A tryptophan, set on a helix beside a methionine and a leucine, was the landmark of this site on a nucleotidyltransferase domain-containing protein from Flavobacteriales. Near that hydrophobic patch lay aspartates and a mixed stretch of polar and nonpolar residues. The binder was a nanobody, and both chains are numbered sequentially as shown. All structures and binding outcomes here came from computer prediction rather than measurement.

Target: MLKNLIAKDREGFKHLCETHEVASLHAFGSSVAGDFNESSDVDLIVDFKAKDPLRFGELMLALWDKLEGFFGRKVDLLTLRSVKNPVMLSEIDRTKLLVYDGSQAQVLV

Starting nanobody: QVQLQESGGGLVQPGGSLRLSCAASGSFIGVEDVGWYRQDPGKGRELVALIDIDGDPYYAGSVKGRFTISRDNAKNTVYLEMSSLKPEDTAVYYCNAFLTLYDGKLRPFWGQGTQVTVSS

Predicted starting complex, target first:
């Protein structure tokens, strides 16, 4: 379960999101489903507090690297703007789960 | 399966110009945001220019007015035209591109870097 991976170092996950100015982080798809296993990629959707596109781009790449380090596996890190596939958009809407709320600096799983 | 190939670096005198290219090839649906980073020895990479999927450019203050980023979507290529080059622009320049793959997922890719040296 994705929540168990976060629970192994809950404060480290919180710090990682705080230091990268994360406004929200959601999990979706197989990362929320019951068939999540050791070989599963971690599927995440991020929004940042920063609205400057250069800062946003820097935070996106830095966070992506750190999340792969945290989870010890591949992370698919998306924004809603970057998703073009309507089947994937529907899956995201159906399955997305908020895991970090930047307005409260709070891990929610 | 996916490659980003940078070209156009070299040695140039102060006040000179260079044009960098970043060409994406391989198995992908499309090219999204593309950024140019530069790296001084012993330092982290600095994002100096970004062009988004809509073609809107963004620049760091240190290069605004001297560098121009543009894209040719038909060739899957992004350009950085650098003018009025200064010794401070000396760095390895890296292309970073977000590509939408056939599974519908977006992934970042880096080029291998191209050296720009501004010296008299």
């Amino acid at each position: 379960m994705l929540k168990n991976l976060i629970a192994k170092d809950r404060e480290g996950f919180k710090h990682l999101c705080e230091t990268h100015e994360v406004a929200s982080l959601h999990a979706f798809g197989s990362s929320v489903a019951g068939d999540f296993n050791e070989s599963s990629d971690v599927d995440l959707i991020v929004d940042f507090k920063a609205k400057d596109p250069l800062r946003f781009g820097e935070l996106m790449l830095a966070l992506w690297d750190k999340l792969e380090g945290f989870f010890g596996r591949k992370v698919d890190l998306l924004t809603l703007r970057s998703v073009k596939n309507p089947v994937m958009l529907s899956e995201i809407d159906r399955t997305k789960l908020l895991v970090y709320d930047g307005s409260q600096a709070q891990v929610l799983v | 399966q996916v490659q980003l190939q940078e070209s156009g670096g070299g040695l140039v005198q102060p006040g000179g110009s260079l044009r960098l290219s970043c060409a994406a090839s391989g198995s992908f649906i499309g090219v999204e945001d593309v950024g140019w980073y530069r790296q001084d020895p012993g330092k982290g990479r600095e994002l100096v220019a970004l062009i988004d999927i809509d073609g809107d450019p963004y620049y760091a203050g240190s290069v605004k007015g001297r560098f121009t980023i543009s894209r040719d979507n038909a060739k899957n290529t992004v350009y950085l035209e650098m003018s009025s080059l200064k010794p401070e622009d000396t760095a390895v320049y890296y292309c970073n591109a977000f590509l939408t793959l056939y599974d519908g997922k977006l992934r970042p890719f880096w080029g291998q870097g191209t050296q720009v040296t501004v010296s008299s």

At the start, the nanobody's Phe98 and Pro108 in CDR3 lay against the target's Trp64 and Leu61, while its Tyr37, Asn96 and Trp110 also met Leu61. Its Leu47, Leu50 and Tyr58 covered the area around target Pro53 and Leu54. Its Lys105 and Arg107 faced target aspartates, and its Asp33 paired with target Arg81.

Each step edited the nanobody and was compared with the baseline, the leading design at that point. An edit was carried forward only when it produced a new baseline.

## Step 1: Asp103Glu + Arg107Thr

The takeaway for Asp103Glu + Arg107Thr was that predicted binding deteriorated. In CDR3, Asp103 had made no lasting contact, whereas Arg107 had formed a salt bridge with target Asp76, close to the like-charged target Lys74. Threonine is short and neutral and could not keep that bridge. This was a plausible cause, but the variant could not be placed reliably on the target.

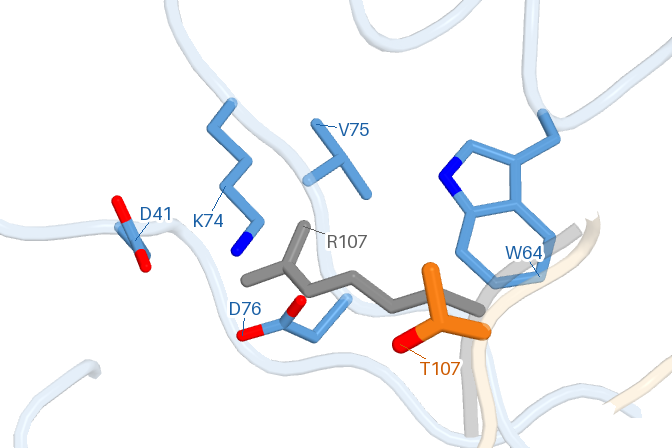
Arg107Thr near target Lys74 and Asp76, with the old side chain in gray, the new one in orange and target residues in blue. The close-ups each come from a single predicted structure, whose polar contacts are dashed; the text counts only contacts that most of the models share.

## Step 2: Tyr59Arg + Phe98Trp

As far as predicted binding went, Tyr59Arg + Phe98Trp was detrimental. Tyr59 in CDR2 had only grazed target Leu54, while Phe98 had rested on target Met60, Leu61 and Trp64. One edit added a charge and the other enlarged an aromatic ring. With the new arrangement uncertain, neither could be singled out.

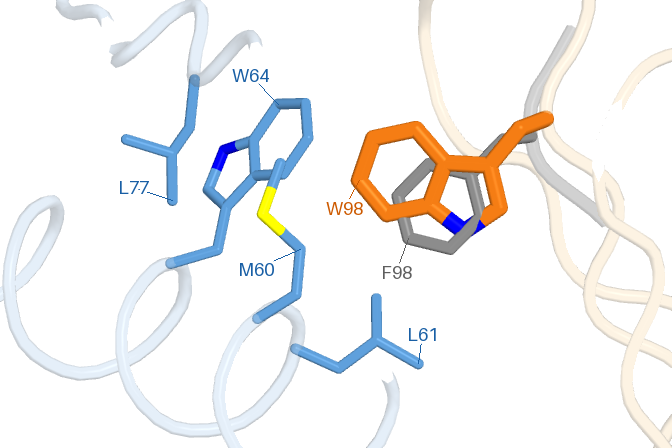
Phe98Trp beside target Met60, Leu61 and Trp64.

## Step 3: Tyr59His + Arg107Ile

Modelled engagement of the target by the Tyr59His + Arg107Ile variant waned. Histidine put a smaller, more polar ring where tyrosine had brushed target Leu54, and isoleucine offered no charge to target Asp76. Either might have mattered, as no dependable complex emerged.

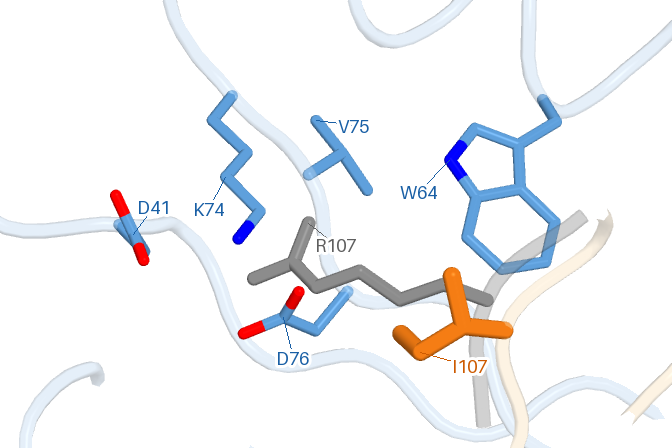
Arg107Ile near target Lys74, Val75 and Asp76.

## Step 4: Leu50Phe + Asn96Leu + Arg107Lys

The computed verdict on Leu50Phe + Asn96Leu + Arg107Lys was unfavorable. Leu50 in CDR2 had touched target Pro53, and Asn96 in CDR3 had touched target Leu61. On paper the edits looked reasonable, with hydrophobic groups for hydrophobic partners and a positive charge retained near target Asp76. Yet the binding geometry became uncertain, a reminder that matching chemistry does not guarantee a matching shape.

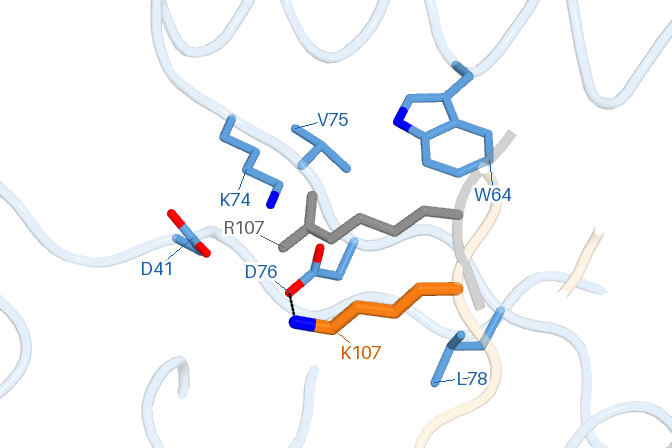
Arg107Lys near target Asp41, Lys74 and Asp76.

## Step 5: Arg107His

Predicted binding under Arg107His was impaired, and this time the edit stood alone. Histidine is shorter than arginine and mostly uncharged at neutral pH. It probably gave up the bridge to target Asp76 without supplying enough in return, though its own contacts could not be established.

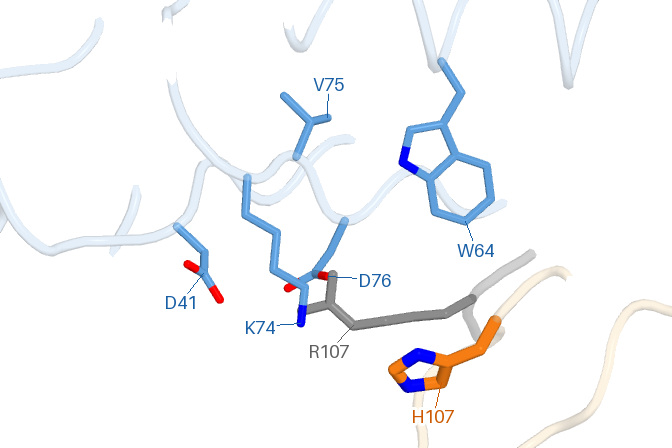
Arg107His near target Lys74 and Asp76.

## Step 6: Glu32Arg + Asp33Ser + Arg107Asp

The takeaway for Glu32Arg + Asp33Ser + Arg107Asp was a drop in expected binding. In CDR1, Glu32 had skimmed target Lys84 and Asp33 had bridged to target Arg81. The edits put a positive charge near that lysine, removed the arginine's partner and set an acid near target Asp76. Each could have been electrostatically costly, and the model found no convincing fit.

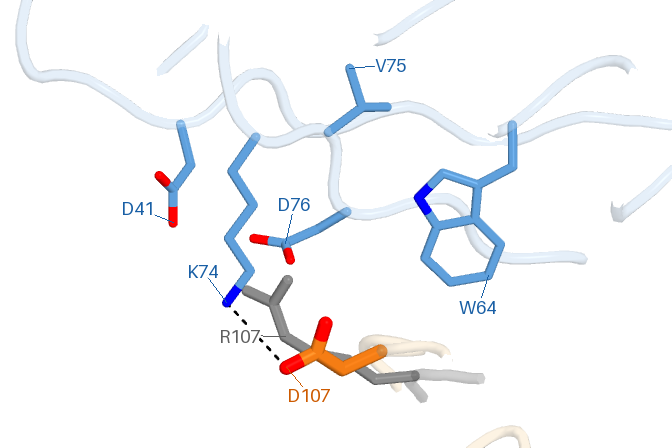
Arg107Asp near target Asp41, Lys74 and Asp76.

## Step 7: Pro108Trp

For predicted binding, Pro108Trp was detrimental. The compact proline had nestled against target Leu61 and Trp64, and it would also have restricted the CDR3 backbone. Tryptophan is far bulkier and lacks that restraint. Its placement was unresolved, so crowding and a changed loop shape both remained possible explanations.

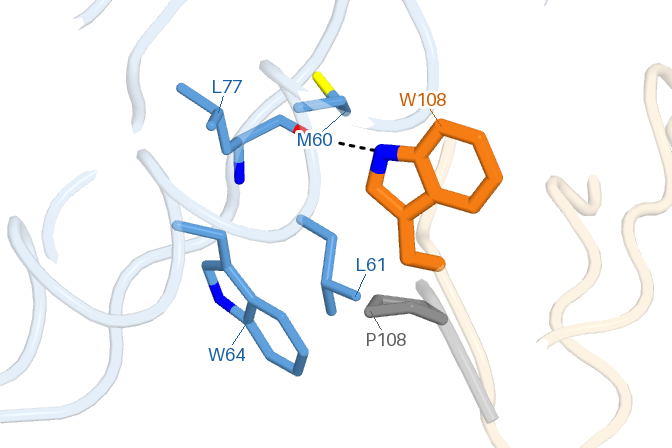
Pro108Trp beside target Met60, Leu61 and Trp64.

## Step 8: Asp54Gln

Modelled engagement by the Asp54Gln variant persisted essentially unchanged, and the baseline stayed. Neither the aspartate nor the glutamine at this CDR2 position made sustained contact with the target, which probably explained why removing the charge mattered so little.

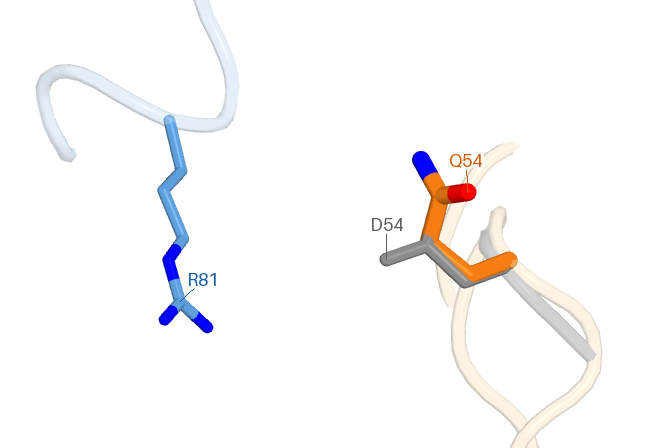
Asp54Gln with target Arg81.

## Step 9: Glu32Asp + Gly104His + Arg107Gln

The model judged Glu32Asp + Gly104His + Arg107Gln detrimental. The edits shortened the acid near target Lys84, added a ring where Gly104 in CDR3 had grazed target Met88, and neutralized a partner of target Asp76. Glutamine can form hydrogen bonds but not a salt bridge. Without a trustworthy structure, the loss could not be apportioned.

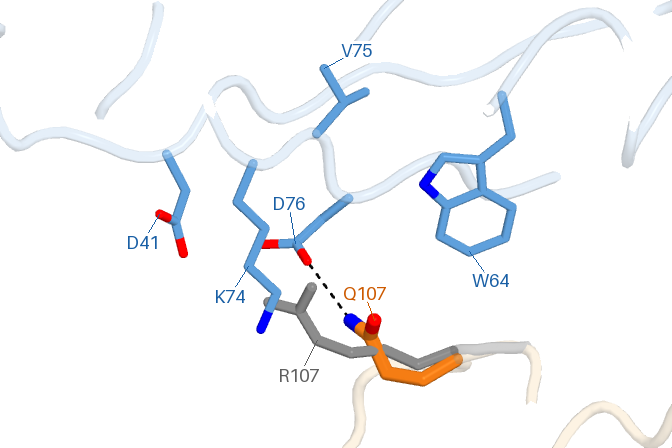
Arg107Gln near target Lys74 and Asp76.

## Step 10: Asn96Tyr + Lys105Ser

Binding under Asn96Tyr + Lys105Ser was predicted to be impaired. Lys105 in CDR3 had bridged to target Asp43 and Asp76, which a short, neutral serine could not do. Tyrosine meanwhile added bulk beside the already well-covered target Leu61. Both were credible liabilities, but the variant's position on the target was unclear.

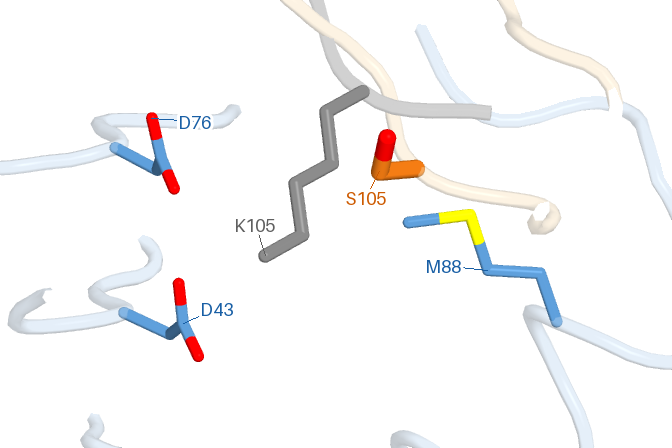
Lys105Ser with target Asp43, Asp76 and Met88.

## Step 11: Leu106Gln

The takeaway for Leu106Gln was that predicted binding improved. In CDR3, Leu106 had made only glancing contact with target Trp64, Leu78 and Ser82. Glutamine settled against Ser82 and formed a hydrogen bond to its backbone. A loosely placed hydrophobic group had apparently given way to one with a specific polar partner. This variant became the baseline.

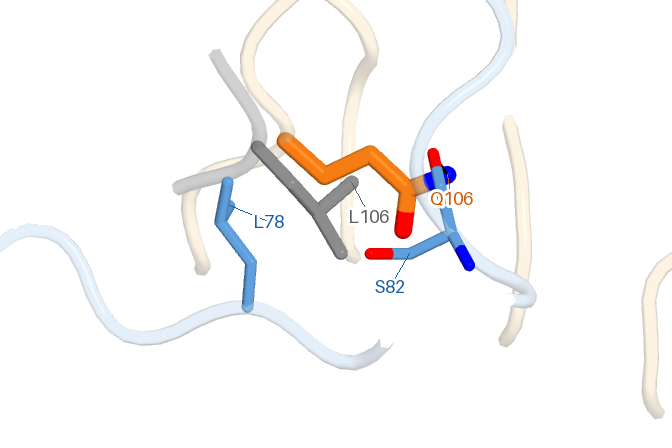
Leu106Gln beside target Leu78 and Ser82.

## Step 12: Ile29Arg + Ile53Leu

As far as computed binding went, Ile29Arg + Ile53Leu was detrimental. Position 29 in CDR1 made no lasting contact before or after, and position 53 in CDR2 gained only a faint touch on target Lys84. The contacts did not explain the decline.

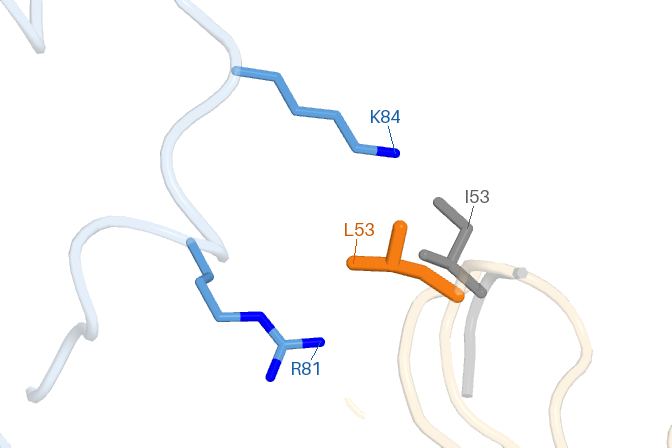
Ile53Leu with target Arg81 and Lys84.

## Step 13: Glu32Asn + Phe98Trp

Predicted engagement by the Glu32Asn + Phe98Trp variant intensified greatly. In the baseline, Phe98 had reached target Leu61 and Trp64, and tryptophan extended that coverage to Met60. Asn32 lightly touched target Ser82, where the glutamate had lacked a stable partner. Elsewhere, Gln106 gained contact with target Leu78 and Arg107 bridged to target Asp41, while Leu50 slipped off target Pro53.

The broader ring plausibly suited the hydrophobic patch, but the credit belonged to the pair. Phe98Trp had also been part of the decline in step 2, so its companion edit or the background evidently mattered. Both edits entered the baseline.

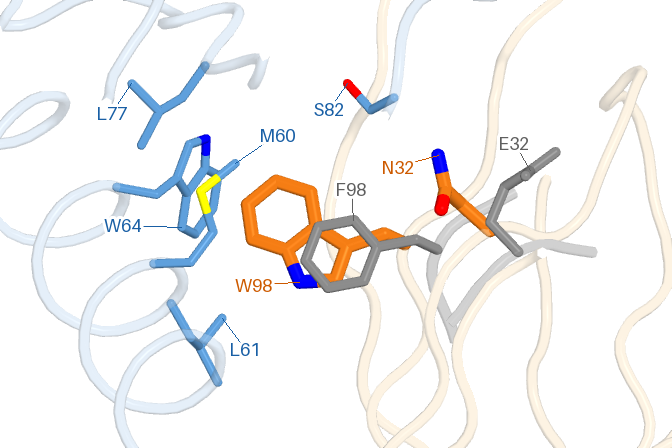
Phe98Trp and Glu32Asn with target Met60, Leu61, Trp64 and Ser82.

## Step 14: Gly30Arg + Asp103Asn + Gly104Asn

The computed verdict on Gly30Arg + Asp103Asn + Gly104Asn was favorable. Arg30 in CDR1 lay against target Lys84, where glycine had made no regular contact. Given their like charges, the arginine's long carbon chain may have been the useful part. Asn104 turned a marginal touch on target Met88 into a firmer one, and position 103 stayed unengaged. Added contact at the rim was a likely explanation, though no edit was isolated. All three were carried forward.

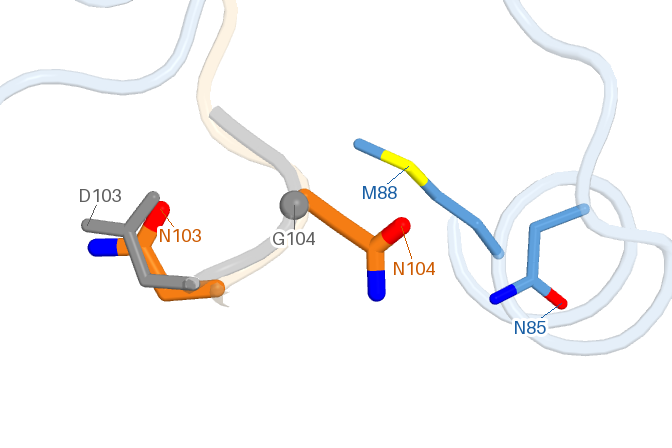
Gly104Asn and Asp103Asn with target Asn85 and Met88.

## Step 15: Asn96Arg + Arg107Asn

Predicted binding under Asn96Arg + Arg107Asn was severely impaired. Arg107 had been bridging to target Asp41 and leaning on target Lys74, roles that a short asparagine was unlikely to fill. Arg96 brought a large, charged group to the hydrophobic target Leu61. No reliable complex remained to show which mattered more.

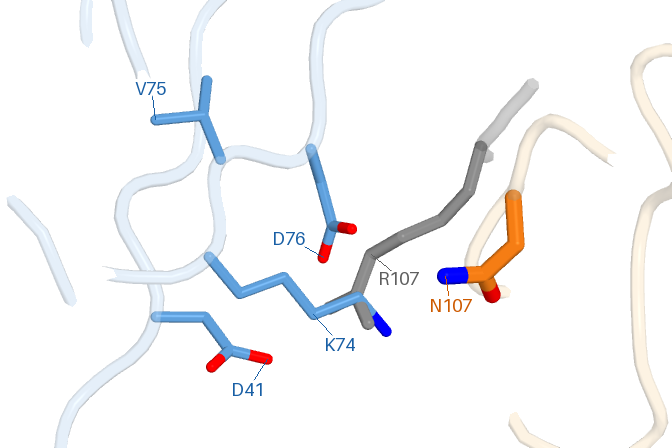
Arg107Asn near target Asp41, Lys74 and Asp76.

## Step 16: Ile53Val + Pro108Phe

The takeaway for Ile53Val + Pro108Phe was a steep fall in predicted binding. The shorter valine kept only a trace of isoleucine's contact with target Lys84. Phe108 retained target Leu61 and Trp64 and added Met60, but Trp98 lost Leu61 and Trp64 and met target Ser82 instead. Tyr58 also came off target Leu54. The new ring seemed to have displaced Trp98, showing how one residue's gain can cost its neighbors.

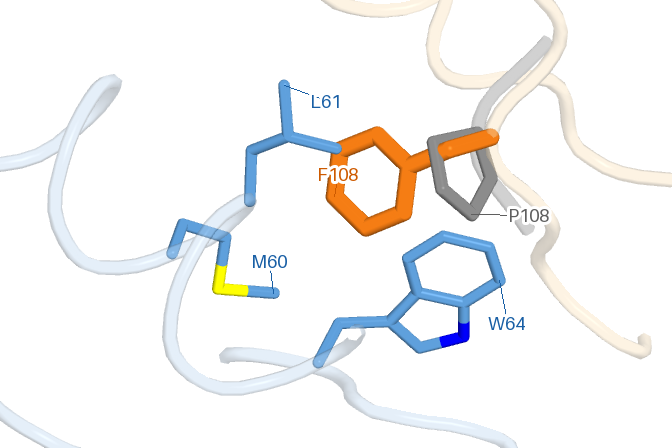
Pro108Phe against target Met60, Leu61 and Trp64.

## Step 17: Ile53Tyr + Arg107Phe

As far as predicted binding went, Ile53Tyr + Arg107Phe was roughly neutral, leaving the baseline in place. Tyr53 maintained the contact with target Lys84. Phe107 gave up the bridge to target Asp41 and lay along target Lys74, Val75 and Asp76. Lys105 gained contact with target Asp41, and Gln106 exchanged its hydrogen bonding with target Ser82 for a bond to the backbone of target Leu77.

A positive charge at 107 was therefore dispensable in this setting. Broad ring contact and relief of the repulsion with Lys74 may have compensated, possibly helped by Tyr53.

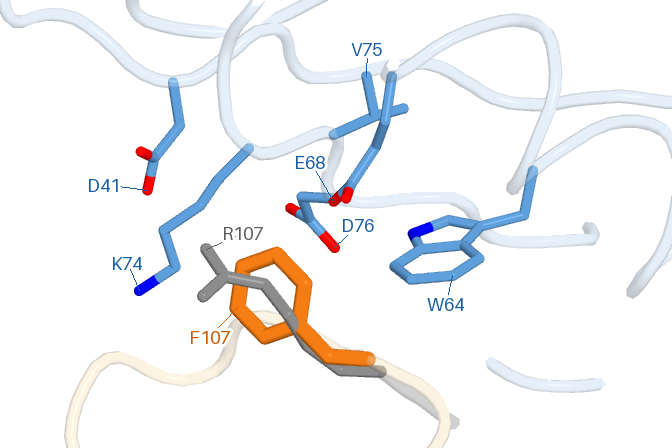
Arg107Phe along target Lys74, Val75 and Asp76.

## Step 18: Tyr59Met + Asn96Arg

Modelled engagement by the Tyr59Met + Asn96Arg variant waned sharply, and its placement became uncertain. Tyr59 had only brushed target Leu54, whereas Asn96 had sat against target Leu61. The recurrence of Asn96Arg in a large loss suggested that its bulk or charge fitted poorly. However, every variant altering Tyr59 had also declined, so that edit could not be cleared.

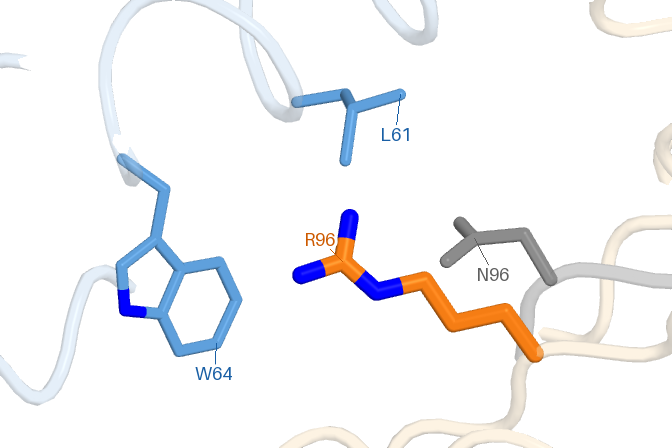
Asn96Arg beside target Leu61 and Trp64.

## Step 19: Pro108Gly

The model judged Pro108Gly strongly detrimental. Glycine lost proline's contact with target Leu61 and only grazed target Trp64, and it probably loosened the loop as well. Since larger replacements had also fared badly, proline appeared to offer the appropriate combination of size and rigidity.

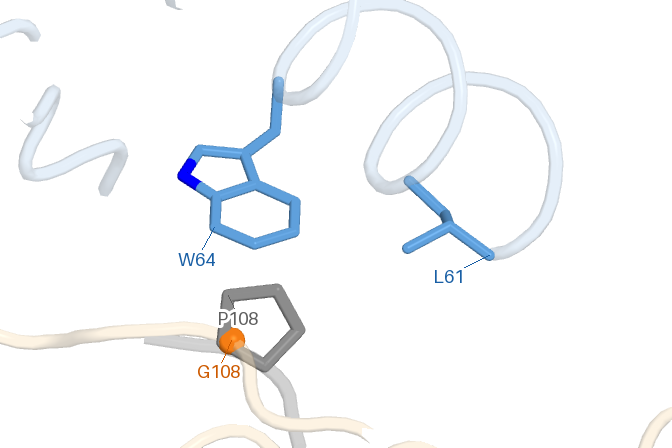
Pro108Gly beside target Leu61 and Trp64.

## The resulting design and its site

The best design overall came from step 14 and carried Gly30Arg + Glu32Asn + Phe98Trp + Asp103Asn + Gly104Asn + Leu106Gln. Its predicted binding was far better than that of the starting nanobody, and its interface was modelled with confidence.

Final nanobody: QVQLQESGGGLVQPGGSLRLSCAASGSFIRVNDVGWYRQDPGKGRELVALIDIDGDPYYAGSVKGRFTISRDNAKNTVYLEMSSLKPEDTAVYYCNAWLTLYNNKQRPFWGQGTQVTVSS

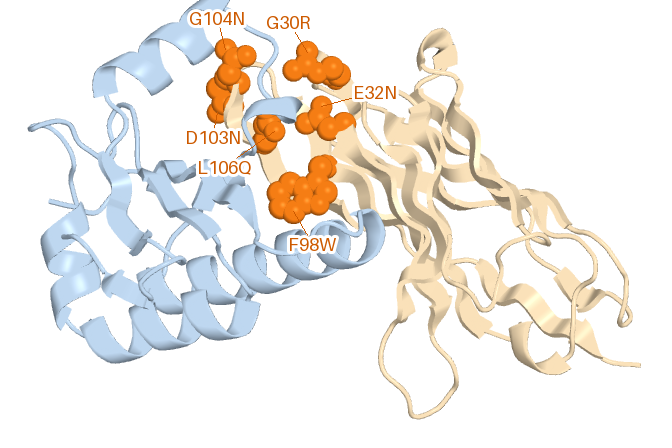
The whole final complex, with the target in pale blue, the nanobody in pale orange and side chains differing from the start as orange spheres.

The predictions favored a closely fitted, largely hydrophobic cover over target Met60, Leu61 and Trp64. On the nanobody, that meant a broad aromatic at 98 and proline at 108, supported by Tyr37, Trp110 and the small Asn96. Its Leu47, Leu50 and Tyr58 supplied nonpolar surface around target Pro53 and Leu54.

Around this core, the predictions favored glutamine at 106 to hydrogen-bond with target Ser82, and lysine at 105 for target Asp43 and Asp76. Position 107 suited arginine, which reached target Asp41, although phenylalanine was tolerated alongside Tyr53. An acid met target Arg81, with the nanobody's Asp52 filling that role in the final model. At the rim, Arg30 and Ile53 covered target Lys84, and Asn104 met target Met88.

The clearest changes to avoid were replacing Pro108 and putting histidine at 107. Other small or polar residues at 107, larger residues at 96, substitutions of Tyr59 and removal of the Lys105 charge were also disfavored by the predictions, though each was seen only in combination with other edits.